Tuning a nanobody against a bacterial tautomerase-like protein

A site that mixes charged, polar and nonpolar side chains poses a problem of balance. Its glutamates and threonines need new partners when a binder displaces their water, while its alanines and larger hydrophobic residues call for a close fit. Here that site was a mostly helical surface of a bacterial tautomerase cis-CaaD-like domain-containing protein, and the binder was a nanobody. Every structure and binding outcome below was computed, not measured.

The target, possibly one domain of the full protein: MPVYQCITSAGAVAAEQRAALATEITAIHTEVTGAPAIFVHVVFLELESGFHYTAGKLDTKSTLVNGIVRAGRSLADRQTLLTRIAEAWTRVTGQPVEELVIAIQEQPASATLEAGLIMPEPGEEQAWFEQNKDKLQALLATQ

The starting nanobody: DVQLQASGGGSVQAGGSLRLSCVASQNLSDFAILGWYRQVPGSQRERVALISEGYSRTAGSVEGRFTISRDNAKNSIYLQMNNLKPEDSAVYYCRADGLYDYWGQGTQVTVSS

Here is the predicted structure of the unmutated complex.
């Protein structure tokens, strides 16, 4: 966690663009929040034609990015995530910003499990990593 | 426990070149993202370049002039800086992000007119 779900029309984003966006979104998240990169998930979900509607009309262009992040980030940080992800998306894909809907959803750290561990509150990551270092290093060695 | 050692800074005249190096104490494959950042006193650090497996990018302000690269065998990343301008003067920090967010100690780059 975080998890960034990128919902696009099929074929709108090529494989190399997905790799670029995954790297850029991960970098943006870590730069804004100070959270470590290793648990940043970027997931691409492609929709077949006919499965997206805006204002009751078929939408063949729009991209939705839903970022699920731990609660406790400031409003300023959440808005920085929105604007920087939009900039990176438009730069990598050429898609105009008017076709993007980007949202940040907050979730308590206590409601998140990753690597078999309940996630720490924002700002507590370093102490949490030190307390769980052996388990985390062992799990990463299997990846 | 991870150490990043940055080097290669110095003074150079405008139009010159420098190559920054950053050596990590462990395999670069242990990190999701590596990069170079710079800071002028009184400002926030800004990203100059990043690199991951199969992707790299430099900031628009240095595009075409700076190139990031990595050498996994030497546990090192590099920043080749060409056609340097006075506005490129800053402390340059390498960064490696994985389990923790690790920063090098910084290396000063000074570009004179």
């Amino acid at each position: 966690m975080p998890v960034y779900q990128c919902i696009t029309s099929a074929g709108a984003v090529a494989a190399e663009q997905r790799a670029a966006l995954a790297t850029e979104i991960t970098a943006i998240h870590t730069e804004v929040t100070g959270a470590p990169a290793i648990f940043v998930h970027v997931v691409f979900l492609e929709l077949e034609s006919g499965f997206h509607y805006t204002a009751g009309k078929l939408d063949t262009k729009s991209t939705l990015v839903n970022g699920i992040v731990r609660a406790g980030r400031s409003l300023a940080d959440r808005q920085t995530l929105l604007t920087r992800i939009a900039e990176a998306w438009t730069r990598v894909t050429g898609q105009p910003v008017e076709e993007l809907v980007i949202a940040i959803q907050e979730q308590p750290a206590s409601a998140t499990l990753e690597a078999g561990l309940i996630m720490p509150e924002p700002g507590e990551e370093q102490a949490w990593f030190e307390q769980n270092k052996d388990k985390l290093q062992a799990l990463l060695a299997t990846q | 426990d991870v150490q990043l050692q940055a080097s290669g800074g110095g003074s150079v005249q405008a139009g010159g070149s420098l190559r920054l190096s950053c050596v990590a104490s462990q395999n670069l494959s242990d990190f999701a993202i590596l990069g170079w950042y710079r800071q002028v006193p009184g400002s926030q650090r800004e990203r100059v370049a990043l690199i991951s497996e199969g992707y790299s990018r430099t900031a628009g302000s240095v595009e075409g002039r700076f190139t990031i690269s990595r050498d996994n065998a030497k546990n090192s990343i590099y920043l080749q800086m060409n056609n340097l301008k006075p506005e490129d003067s800053a402390v340059y920090y390498c960064r490696a992000d994985g389990l923790y967010d690790y920063w090098g100690q910084g290396t000063q780059v000074t570009v004179s007119s």

Numbering runs sequentially along each chain, without an antibody scheme. All changes were in the binder, and target residues are identified as such.

In the starting model, the nanobody used its binding loops, CDR1 to CDR3, and its framework. I33, S52 and Y55 lay along the helix carrying target A20 to E31. In the framework, Y37 hydrogen-bonded to target E31, and R47 formed salt bridges with target E24 and E31. CDR3 reached from target T30, past the loop at target A37 and I38, to target F129 and L140. This design began as the current lead, the standard against which each mutant was judged.

With G to P at position 98, the nanobody was predicted to bind less readily. G98 in CDR3 had made a backbone hydrogen bond with the backbone of target I38, whereas proline only grazed that loop. L99 also lost its packing against target I38, and Y100 its hydrogen bond to target E130. Proline has no amide hydrogen and restricts the chain's shape, either of which could have spoiled the pairing.

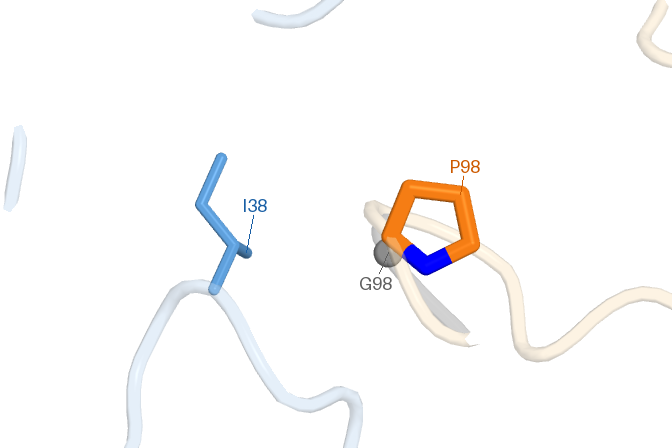
G to P at position 98 beside target I38, with the old residue gray, the new one orange and the target blue. Only one of the repeated predictions is pictured each time, with dashes for its possible hydrogen bonds; the discussion ignores those that don't recur across predictions.

A mutant combining L to F at position 50, S to R at position 52 and R to K at position 95 was modelled as binding far more loosely. In CDR2, L50 had skimmed the target helix and S52 had hydrogen-bonded to target T23, while R95 in CDR3 had bonded to target T30. No reliable complex emerged. The bulkier CDR2 side chains may have crowded the helix, but no change was isolated.

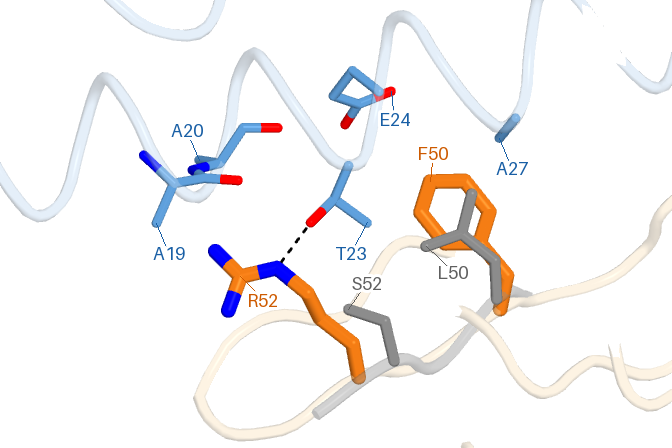
S to R at position 52 and L to F at position 50, near target T23, E24 and A27.

R to A at position 95 was computed to be unfavorable for binding. Alanine could not replace the arginine's hydrogen bond to target T30 and made no lasting contact. Hydrogen bonds from D97 to the backbone of target A37 and from Y100 to target E130 also disappeared, suggesting that R95 helped position CDR3.

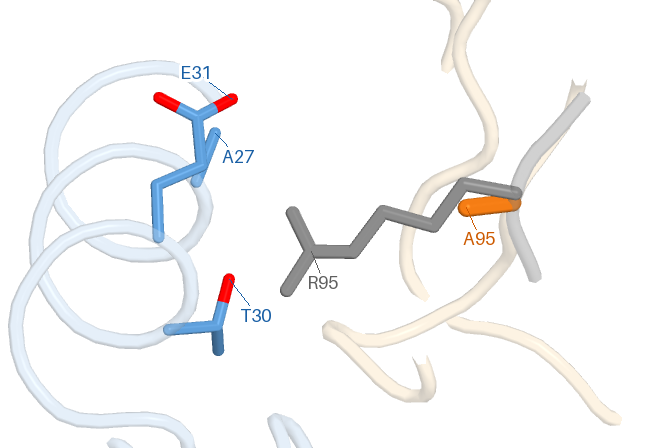
R to A at position 95, with target A27, T30 and E31.

After D to L at position 97, predicted affinity decreased sharply. This CDR3 aspartate had nestled against target T30 and A37, hydrogen-bonding to the threonine and to the alanine's backbone. The mutant could not be placed with confidence. Leucine branches much as aspartate does but is nonpolar, so the site probably needed the polar oxygens.

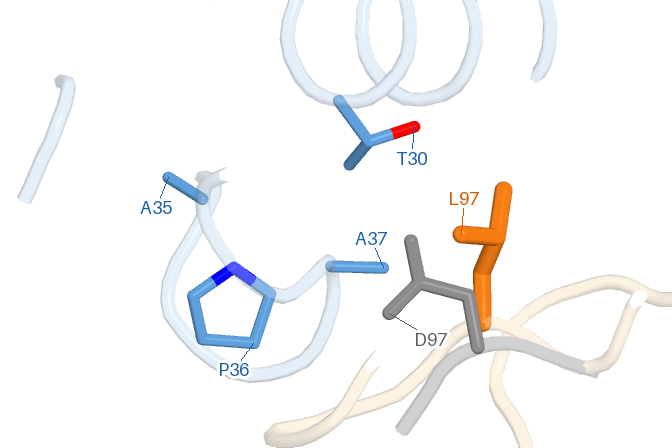
D to L at position 97, overlaid on the earlier pose near target T30, P36 and A37.

Between the current lead and a mutant with Y to L at position 55, the better predicted binder was the lead, by far. Y55 in CDR2 had rested across target A20, T23 and E24 and hydrogen-bonded to that glutamate. Leucine offered neither a flat ring nor a hydroxyl, which may explain why no dependable binding mode remained.

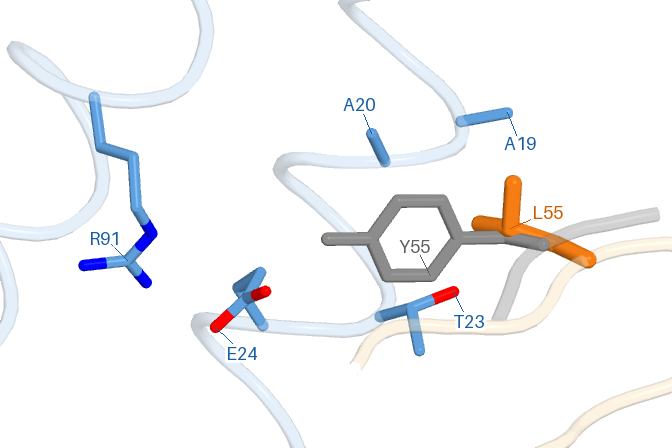
Y to L at position 55, with target A20, T23, E24 and R91.

Carrying L to D at position 50, D to N at position 97 and G to L at position 98, the nanobody was expected to bind much less readily. Its placement was too uncertain to give new contacts. Aspartate at 50 might have been repelled by nearby target E24, and asparagine might have altered the bonds D97 had made to target T30 and A37. The effect of replacing G98, the backbone partner of target I38, could not be separated from these.

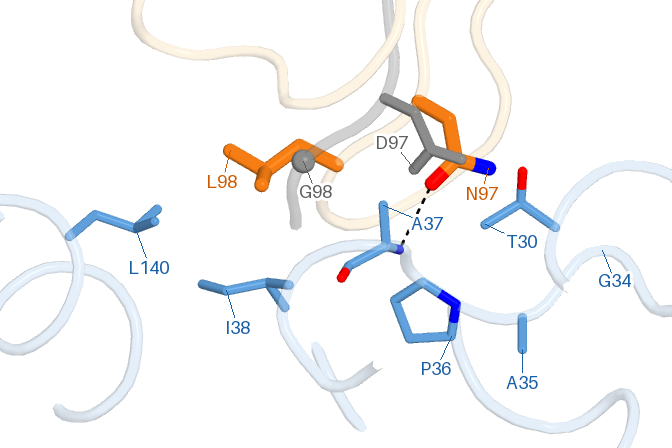
D to N at position 97 and G to L at position 98, near target T30, A37, I38 and L140.

With I to Y at position 33, the nanobody was predicted to bind more tightly. I33 in CDR1 had packed against target T23, T26 and A27. Tyrosine kept the packing with target T26 and A27 and added a hydrogen bond to target T30, while L50 settled against target T23, E24 and A27. The gain plausibly came from both the new bond and a closer fit along the helix. This mutant became the current lead.

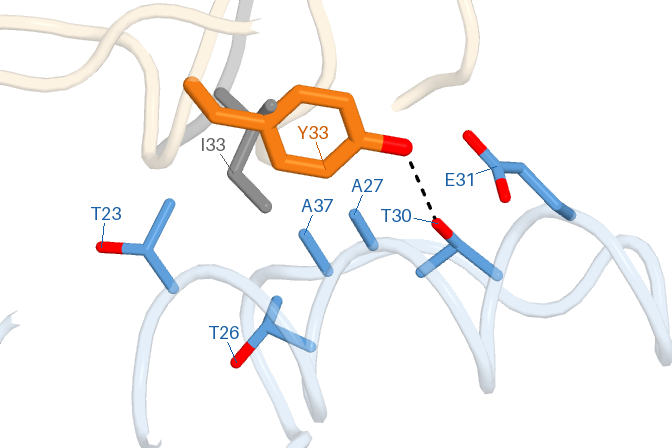
I to Y at position 33, with target T23, T26, A27 and T30.

Y to F at position 33, together with R to V at position 57, had essentially no computed effect. Phenylalanine kept the ring's packing but lost the bond to target T30, which R95 now engaged, and L50 and D97 lost some packing. In CDR2, R57 had lain against the similarly charged target R91, which valine hardly reached. Relief of repulsion may have offset the losses. The lead kept Y33 and R57.

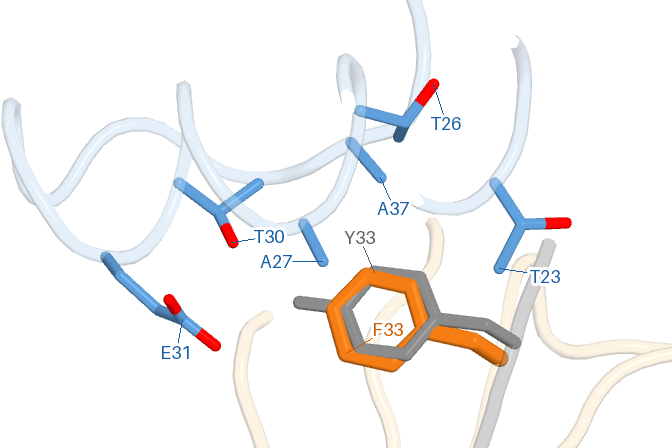
Y to F at position 33, with target T26, A27 and T30.

For the mutant with L to V at position 50, D to V at position 97 and L to P at position 99, modelled affinity fell steeply. L50 had covered the helix, D97 had bonded to the backbone of target A37, and L99 in CDR3 had sat among target I38, F129, L136 and L140. No credible complex remained. Shorter reach, lost polarity and a stiffened loop could each have contributed.

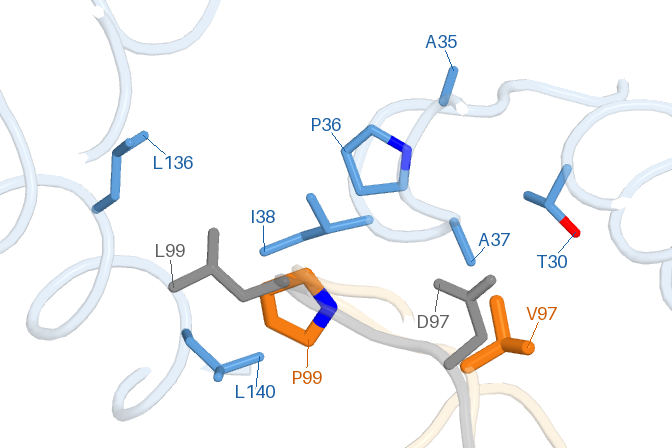
L to P at position 99 and D to V at position 97, overlaid on the earlier pose near target T30, A37, I38 and L140.

Set against a mutant with Y to K at position 33, Y to R at position 55 and R to K at position 95, the current lead was much the better predicted binder. Both tyrosines had supplied packing and hydrogen bonds along the helix, whereas R95 only brushed it in this lead. The mutant found no trustworthy pose. Flexible cations probably replaced the rings poorly, especially with target R91 near position 55.

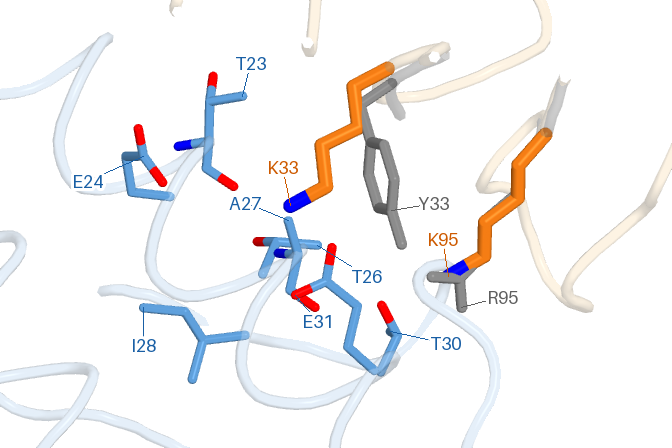
Y to K at position 33 and R to K at position 95, overlaid on the earlier pose near target T26, A27, T30 and E31.

With R to G at position 57 and Y to S at position 100, the nanobody was expected to bind about as before. Glycine gave up the contact with target R91, and Y55 lost its hydrogen bond to that residue. In CDR3, Y100 had leaned on target F129, while serine merely skimmed target P36. These contacts were apparently dispensable, or their loss was balanced by reduced repulsion, since R57 was gone and R47 no longer lay near target R84. Neither change was kept.

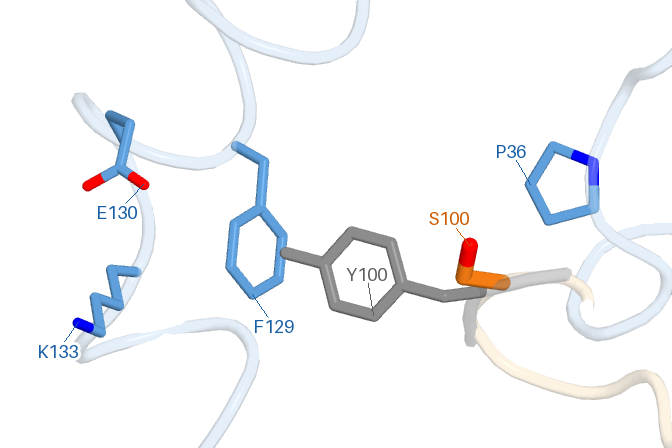
Y to S at position 100, with target P36, F129 and E130.

Y to Q at position 33 with Y to W at position 55 gave far looser predicted binding. The tyrosines had hydrogen-bonded to target T30 and to target E24 and R91, respectively, and their replacements could not be located reliably. Glutamine may have lacked the flat surface to cover target T26 and A27, or tryptophan may have been too large and missed the hydroxyl.

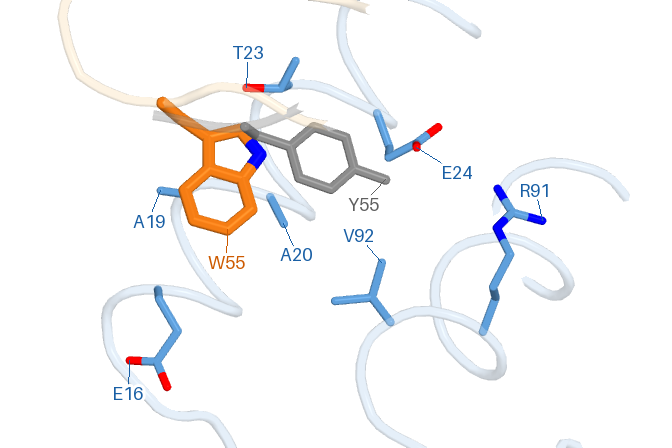
Y to W at position 55, with target A20, T23, E24 and R91.

S to Y at position 52 plus R to F at position 95 was computed to be strongly unfavorable. S52 had fitted against target T23 and bonded to it, while R95 lay at the margin near target T30 and E31. The model settled on no clear arrangement. Both large replacements for S52 had fared badly, hinting at limited room, though each came with a change at position 95.

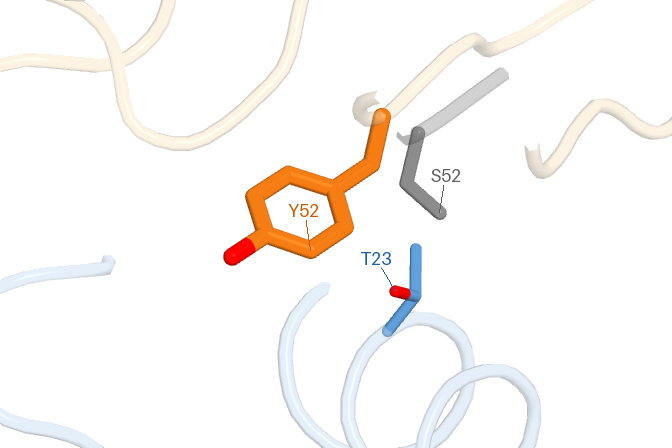
S to Y at position 52, beside target T23.

With G to V at position 54, G to L at position 98 and L to I at position 99, predicted affinity increased. In CDR2, valine reached target A19, where glycine had made no stable contact. L98 preserved the backbone hydrogen bonds with target A37 and I38 and added packing against target I38 and L140. I99 held target F129 and L140 but gave up target I38 and L136. New nonpolar contact on an intact backbone pairing probably helped, though no single change could be credited. Leucine at 98 was evidently tolerable despite its earlier appearance in a poor mutant. All three changes entered the current lead.

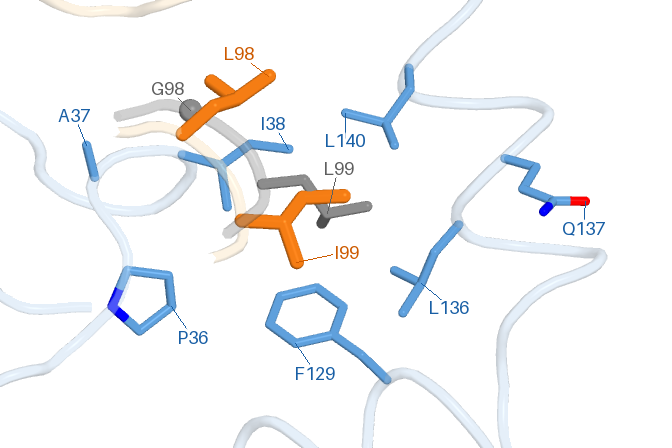
L to I at position 99 and G to L at position 98, with target A37, I38, F129 and L140.

Between that lead and a mutant with Y to G at position 100 and D to A at position 101, the better predicted binder was the mutant. Y100 had by then packed against target Q126 and hydrogen-bonded to target E130, whereas glycine only grazed target P36. Neither residue at 101 made a steady contact. The contacts did not explain the gain, although a freer CDR3 or the removal of a negative charge might have mattered. Both changes were carried forward.

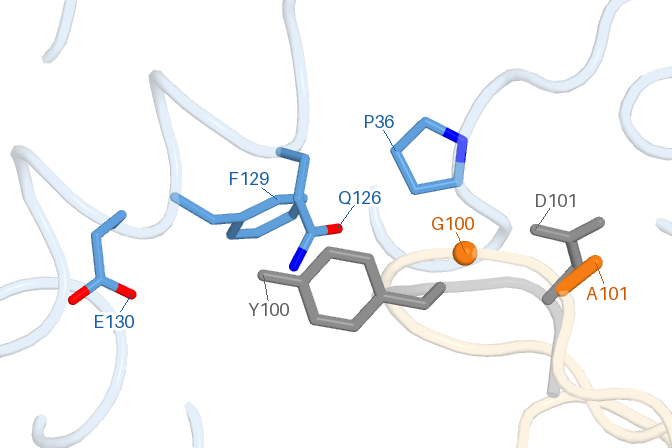
Y to G at position 100 and D to A at position 101, with target P36, Q126, F129 and E130.

Bearing Y to N at position 55, R to Y at position 57 and R to N at position 95, the nanobody was predicted to bind far less readily. Y55 had covered target A20, T23 and E24, R57 had touched target R91, and R95 had been peripheral. No convincing pose was found. Since other replacements at 57 had been tolerated, losing Y55 was a likelier cause, perhaps compounded by losing R95.

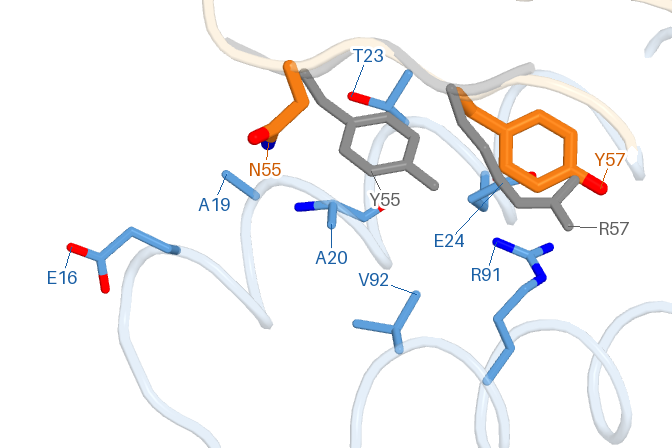
Y to N at position 55 and R to Y at position 57, overlaid on the earlier pose near target A20, T23, E24 and R91.

The best design overall carried Y33, V54, L98, I99, G100 and A101. It was predicted to bind far better than the starting nanobody, and its interface was modelled with confidence.

Its sequence: DVQLQASGGGSVQAGGSLRLSCVASQNLSDFAYLGWYRQVPGSQRERVALISEVYSRTAGSVEGRFTISRDNAKNSIYLQMNNLKPEDSAVYYCRADLIGAYWGQGTQVTVSS

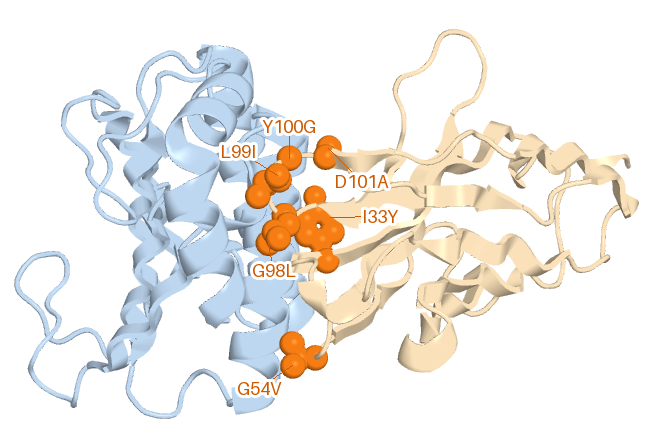
The final complex, with the target pale blue, the binder pale orange and side chains that differ from the start as orange spheres.

Along the target helix, the predictions favored aromatic rings with hydrogen-bonding tips: Y33 over target T26 and A27, bonding to target T30, and Y55 over target A20, T23 and E24. Around them sat nonpolar L50 and V54 and a small, polar S52. Framework Y37 and R47 partnered the target's glutamates, though neither was varied. In CDR3, the favored pattern was aspartate at 97, a backbone at 98 able to pair with target A37 and I38, and aliphatic side chains at 98 and 99 to cover target I38, F129 and L140. Positions 57, 100 and 101 did not need large side chains.

The predictions argued against proline at 98, a hydrophobic residue at 97, replacing Y55, and trimming R95 to alanine. Less certainly, because the changes came in combinations, they also disfavored bulk at 52, negative charge at 50, proline at 99 and flexible polar side chains at 33.